Interviewer: The starting design is a nanobody against a PadR N-terminal domain-containing transcription regulator from Micromonosporaceae.

Target: MTTPRLLVLRALLADPAQERYGLELAGAAGLEPGTIYPILVAFETAGWLSSREEDVDVHAAGRPRRRYYRLTAAGETAARTALDSASARRRTANPRPAW

Starting design: EVQLVESGGGLVQAGGSLRLFCAASGFTFSRYVMAWLRQAPGKRREWVADIVPVGIPRYADSVKDRFTISRDNAKNTVSLQMNSLKPEDTAIYFCARDRGSKSVSAINVDDLYDYWGQGTQVTVSS

Backbone model:
Amino acid sequence: MTTPRLLVLRALLADPAQERYGLELAGAAGLEPGTIYPILVAFETAGWLSSREEDVDVHAAGRPRRRYYRLTAAGETAARTALDSASARRRTANPRPAW
Amino acid sequence: EVQLVESGGGLVQAGGSLRLFCAASGFTFSRYVMAWLRQAPGKRREWVADIVPVGIPRYADSVKDRFTISRDNAKNTVSLQMNSLKPEDTAIYFCARDRGSKSVSAINVDDLYDYWGQGTQVTVSS
């Protein structure tokens, strides 16, 4: 799990029920647009995201269709596990009572 | 109440430049994709450009390399720098807030936006 991938997972978990747009996610994760799409493809291939294209007539709208992404149940679990693991490594600066 | 107020329109000769501004209020501006659309006489409204919260722009092919959209999230403004203007750029220009993922199935580009300004007229003479 790379740091860019963790940043994307954090952005997705900020609102897990909402569909997210790729450029909006890049901004939320602090990533360049060229970096976001390979990550989204990898997460969709892993079954962590599902996606759909915007239902708009491209010729009438004159605007490119957007692809929206949403966490699956497996993706939400994987994201929380990955972020919890990252947080556990940082907890050495905030010791808890040892058993 | 969401408000969008455009300014900066006017009359300019072909080859000239104008800069449009949109002042936004009544919502968390920094969370929304913002757009410029335009409507020429007798035509449907068409998308010109949009800009995501972090400032990454997108442009219609007809204006690419001539227009630049930008935003200032501290001042709640979005702007459109228009260079090398052509008579076919003559239109009323509108600032709009993108619905985002709450978009419905859209037959019309207007359905992708939930709030609009009154528009500002841009006229490019030959």

How does it sit?

Designer: All structures and binding effects here are predicted, not measured. Numbering runs sequentially along each chain, without an antibody scheme. The binder's CDR2 loop covers the target's Y21, L23, G27 and P33, while CDR3 lies against the target's D55, V56, A61 and Y68. Both loops reach target arginines, and framework residue W47 rests on the target's R63 and P64.

Interviewer: Does D98Y, in CDR3, strengthen how the binder holds onto the target?

Designer: No, predicted binding gets far weaker. D98 forms salt bridges with the target's R63 and R66, whereas the tyrosine candidate has no reliable placement. Losing the negative charge beside two arginines is a likely cause.

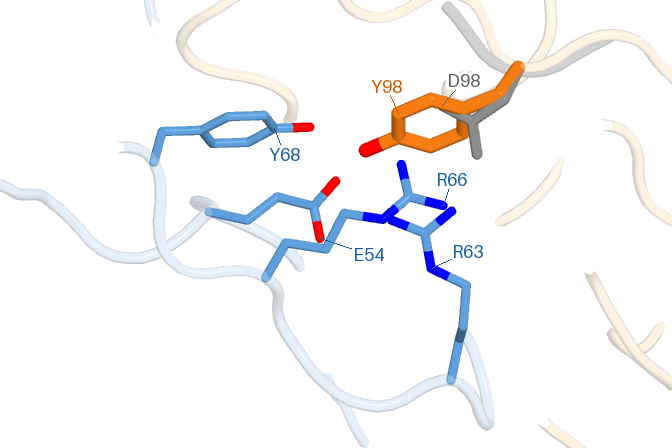
D98Y overlaid on the earlier pose, with the old side chain gray, the new one orange, and target E54, R63, R66 and Y68 blue. The close-ups each come from a single predicted structure, whose polar contacts are dashed; the discussion ignores those that don't recur across predictions.

Interviewer: What happens to affinity when S101F is introduced into the binder's CDR3?

Designer: Predicted affinity falls. The small serine fits against the target's E19 and Y68, and with phenylalanine the pose becomes uncertain. The ring may be too bulky there.

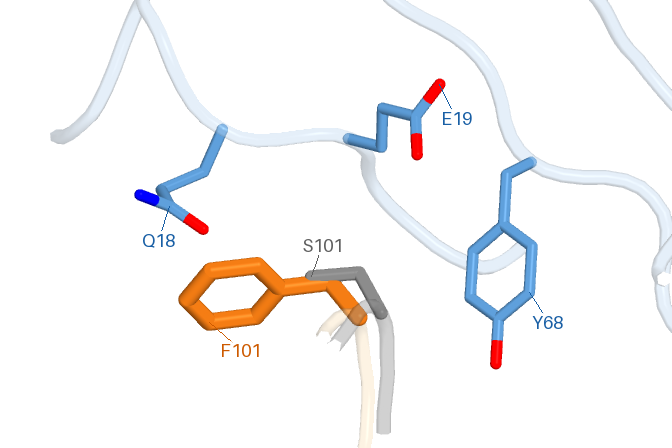
S101F overlaid on the earlier pose, with target Q18, E19 and Y68.

Interviewer: Is binding diminished in the I107M candidate?

Designer: No, it is predicted to be undiminished. This CDR3 isoleucine only grazes the target's A60, and methionine merely brushes A60 and D57, so little seems to be at stake.

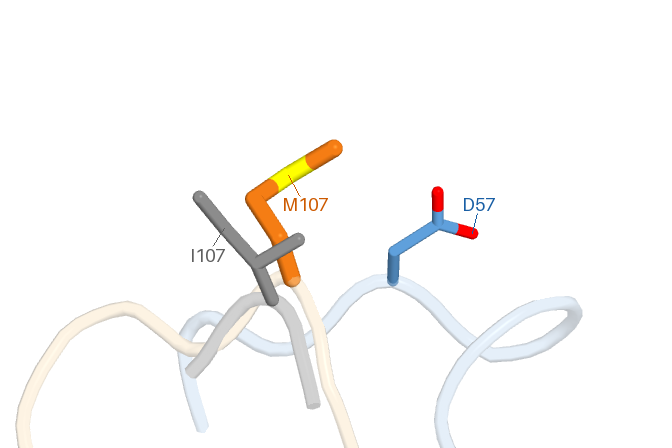
I107M with target D57.

Interviewer: Could V109M give the binder a tighter hold?

Designer: No, the modelled hold stays similar. Both side chains at this CDR3 position rest on the target's A61, and methionine's extra length finds no new partner.

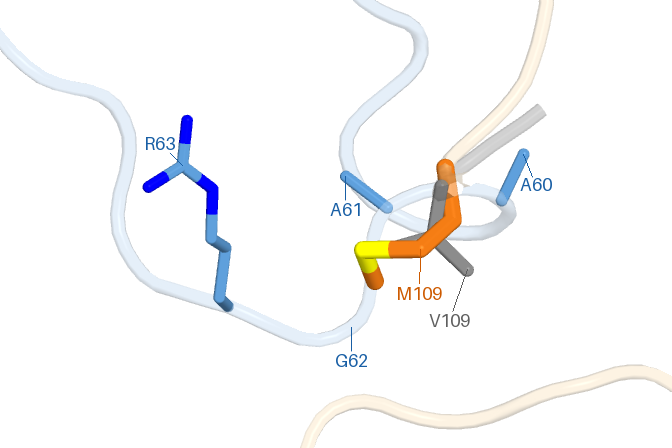
V109M with target A60, A61, G62 and R63.

Interviewer: Does I107E strengthen the binder's grip?

Designer: No, predicted binding stays roughly where it was. Glutamate gives up the faint touch on the target's A60 and makes no lasting contact, which suggests a peripheral position.

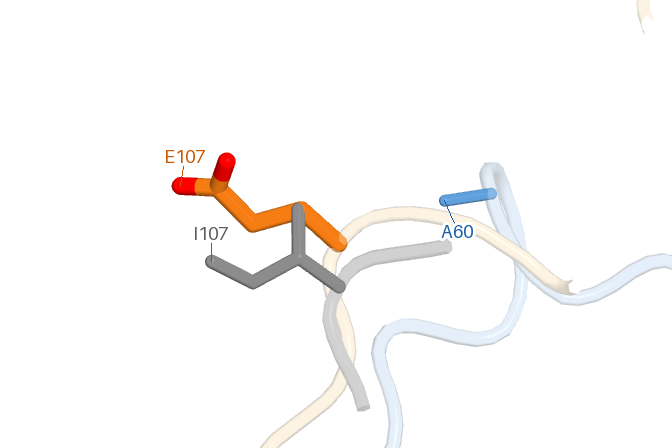
I107E with target A60.

Interviewer: What happens to affinity with D98Q in the binder?

Designer: Computed affinity falls. Glutamine is polar but neutral, so it cannot replace the salt bridges to the target's R63 and R66, and no dependable pose emerges. Together with the tyrosine result, this points to a need for the charge.

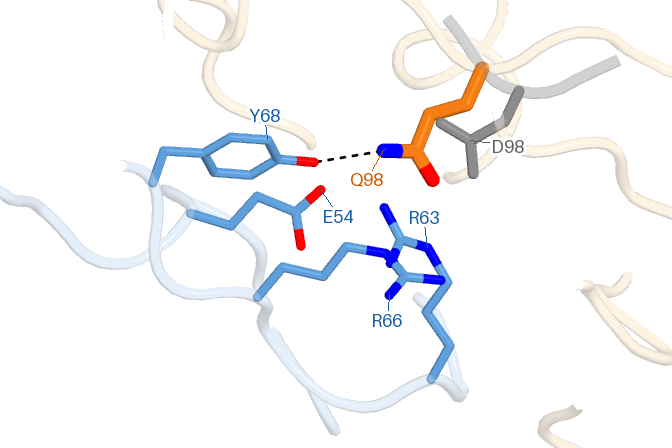
D98Q with target E54, R63, R66 and Y68.

Interviewer: Is binding diminished by the CDR3 mutation L112I?

Designer: Yes, it is predicted to be diminished. Leucine nestles against the target's V56 and R63, while the isoleucine candidate cannot be placed with confidence. The two are the same size, so branching nearer the backbone may spoil the fit.

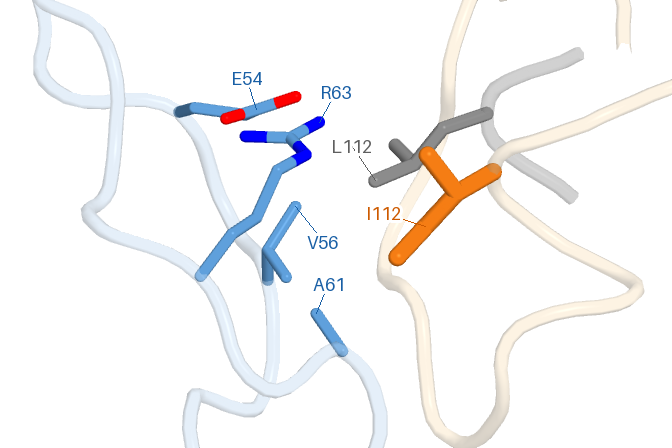
L112I with target E54, V56, A61 and R63.

Interviewer: Could V52W, in CDR2, give a tighter hold?

Designer: No, a looser hold is expected. Valine sits against the target's Y21 and L23, and tryptophan leaves the binding arrangement unclear. There is probably too little room for its double ring.

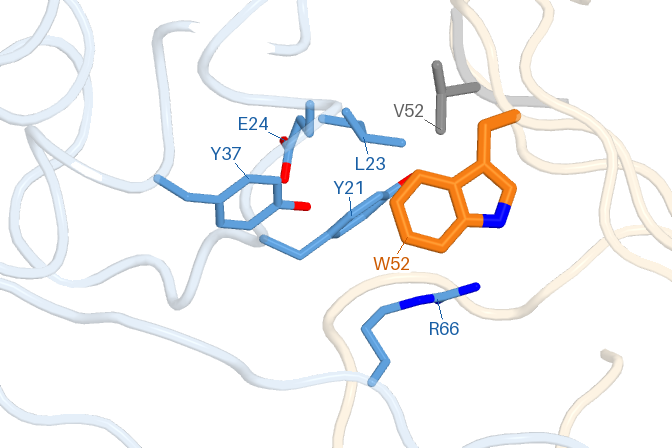
V52W with target Y21, L23, E24, Y37 and R66.

Interviewer: Does V104N, in CDR3, strengthen binding?

Designer: No, predicted binding hardly moves. Valine skims the target's D55, and asparagine skims D55 and V56. Neither appears engaged enough for polarity to matter.

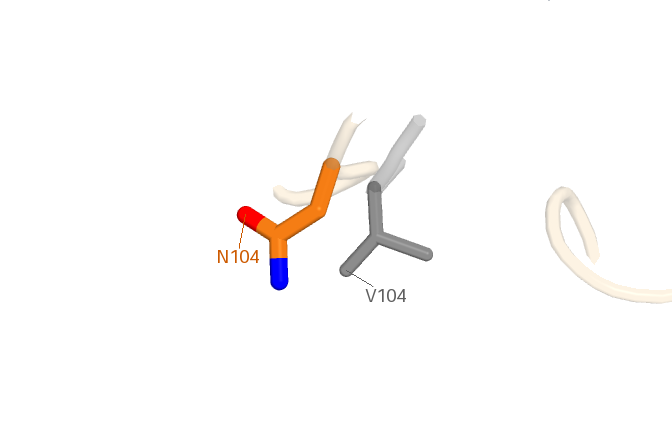
V104N, with no target residue close enough to draw.

Interviewer: What happens to affinity when the binder carries L112D?

Designer: Predicted affinity falls sharply. Leucine's packing against the target's V56 and R63 gives way to an unresolved pose. Even near an arginine, a short acid seems a poor substitute for a well-fitted hydrophobic side chain.

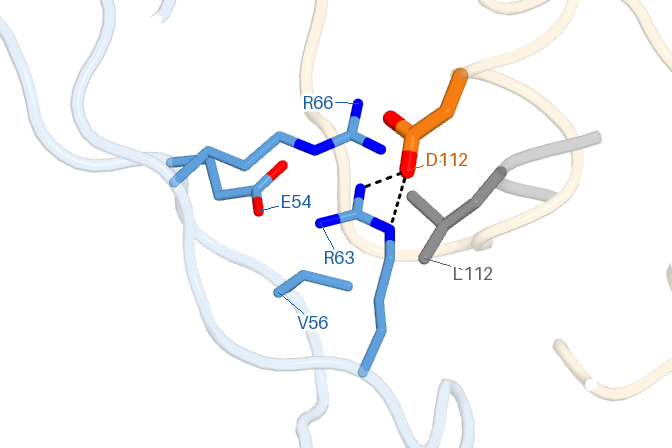
L112D with target E54, V56, R63 and R66.

Interviewer: Is binding diminished in the D50S candidate?

Designer: Yes, modelled binding is diminished. D50 in CDR2 makes a salt bridge with the target's R66, and with serine there is no trustworthy pose. The missing charge pair is the likely reason.

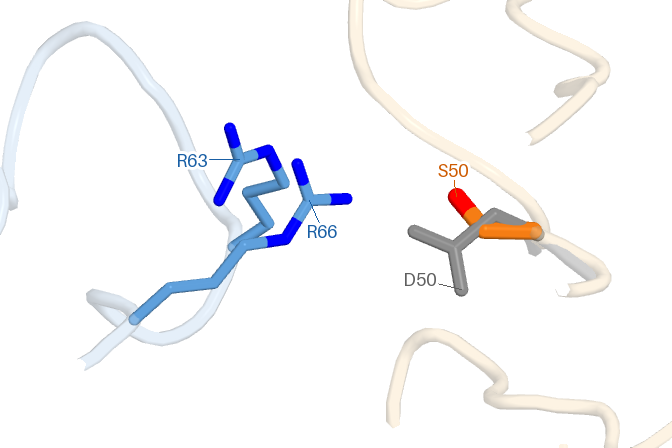
D50S with target R63 and R66.

Interviewer: Could V109I tighten the binder's hold?

Designer: No, the expected hold stays similar. Isoleucine keeps the contact with the target's A61 and adds R63, but the binder's L112 loses its own contact with that arginine, so the changes may cancel. The starting sequence remains the working design.

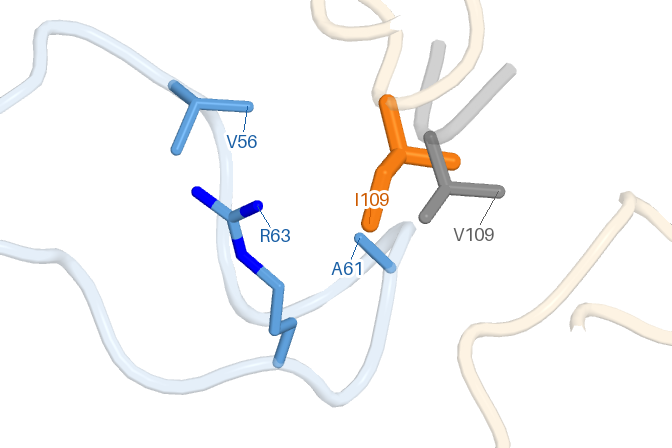
V109I with target V56, A61 and R63.

Interviewer: Does R58E, in CDR2, strengthen how the binder holds on?

Designer: Yes, it greatly strengthens predicted binding, and this becomes the working design. Both side chains lie against the target's L23. Elsewhere, the binder's V33 and V52 gain contact with the target's E24, while the binder's Y113 loses its hydrogen bond to the target's R63. The unchanged local contact does not explain the gain, though a negative charge may better suit a surface bearing arginines.

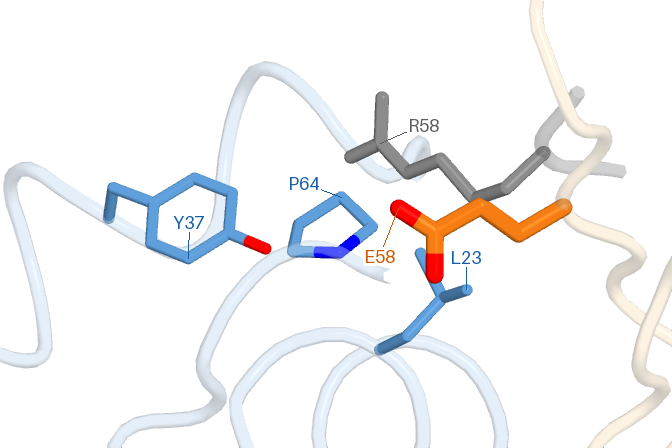
R58E with target L23, Y37 and P64.

Interviewer: What happens to affinity when I56Y is added in CDR2?

Designer: Predicted affinity rises, and Y56 joins E58 in the working design. Isoleucine touches the target's L23 and P33. Tyrosine keeps both, reaches A26 and G27, and hydrogen-bonds to the backbone of the target's L31. A side chain with a polar group may suit this spot.

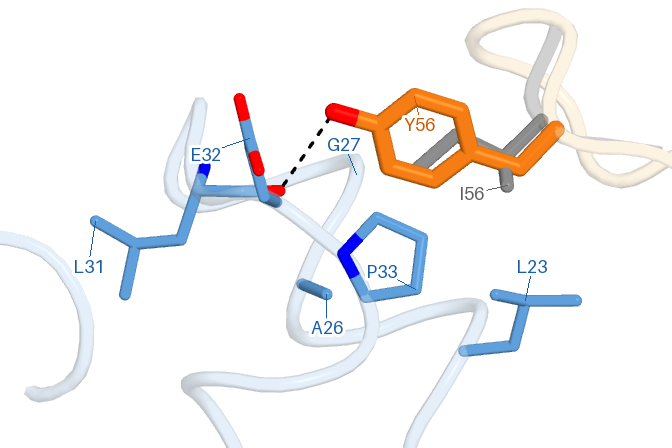
I56Y with target L23, A26, G27, L31, E32 and P33.

Interviewer: Is binding diminished if the binder then takes Y56N?

Designer: No, computed binding is about the same. Of the tyrosine's contacts, asparagine retains only the target's P33, while the binder's V52 picks up the target's Y21. The ring's extra contacts therefore cannot by themselves explain the earlier gain, and shared polarity may matter more. The working design keeps Y56.

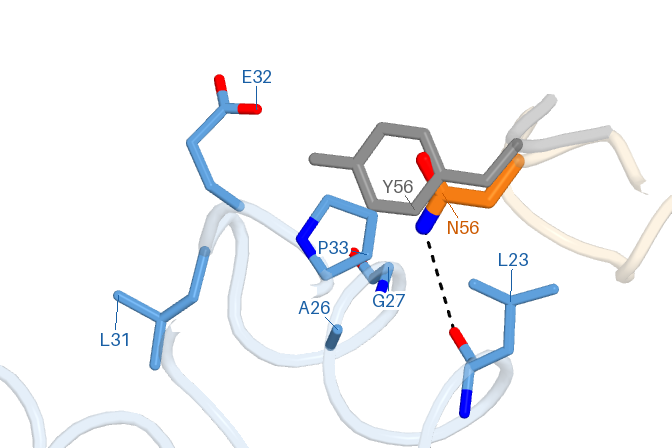
Y56N with target L23, A26, G27, L31, E32 and P33.

Interviewer: Could V33W, in CDR1, give a tighter hold?

Designer: No, the predicted hold is far looser. Valine rests on the target's Y21 and E24. Tryptophan keeps those and adds R66, and the binder's E58 gains packing and a hydrogen bond with the target's Y21. These added contacts do not account for the loss, but the large ring might crowd the interface. V33 stays.

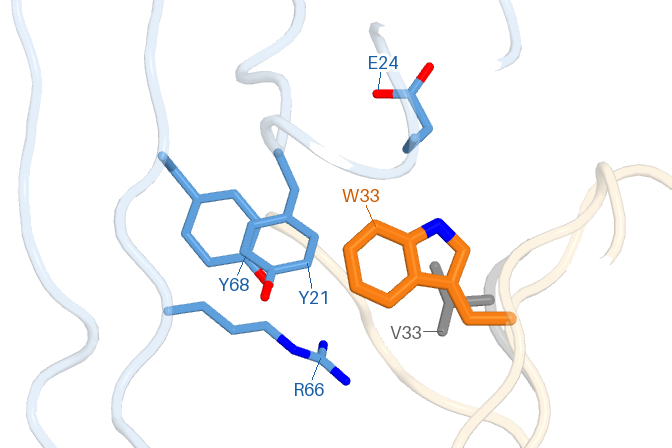
V33W with target Y21, E24, R66 and Y68.

Interviewer: Does V54G, in CDR2, strengthen binding?

Designer: Yes, it strengthens predicted binding and enters the working design. Valine presses on the target's G27, which glycine scarcely reaches, and the binder's V52 gains contact with the target's Y21. Removing the side chain may let the loop settle more comfortably.

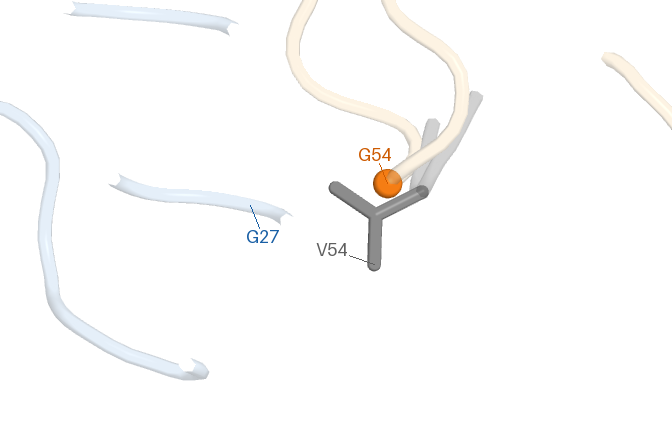
V54G with target G27.

Interviewer: Which candidate comes out best overall?

Designer: The one combining V54G, I56Y and R58E, all in CDR2. Its predicted binding is far better than the starting design's, and its interface is modelled with confidence.

Final design: EVQLVESGGGLVQAGGSLRLFCAASGFTFSRYVMAWLRQAPGKRREWVADIVPGGYPEYADSVKDRFTISRDNAKNTVSLQMNSLKPEDTAIYFCARDRGSKSVSAINVDDLYDYWGQGTQVTVSS

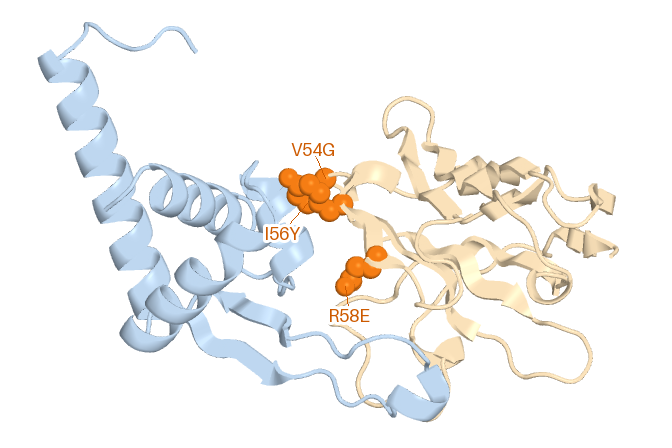
The final complex, with the target pale blue, the binder pale orange, and the changes V54G, I56Y and R58E as orange spheres.

Interviewer: What does this target want from a binder?

Designer: The predictions favor aspartates at binder positions 50 and 98, both paired with the target's R66 in the final design. They also favor closely fitted hydrophobic side chains: valines at 33 and 52 against the target's Y21 and E24, and leucine at 112 against the target's V56 and R63. In CDR2, they prefer glutamate to arginine at 58, glycine to valine at 54, and tyrosine at 56, with asparagine about as good.

Binder positions 104, 107 and 109 tolerate the mutations tried without predicted benefit. The binder's W47, G100, S105 and A106 also make contacts, but no candidate tests them. The predictions argue against neutralizing either aspartate, changing the shape or charge of L112, or putting large aromatic rings at 33, 52 or 101.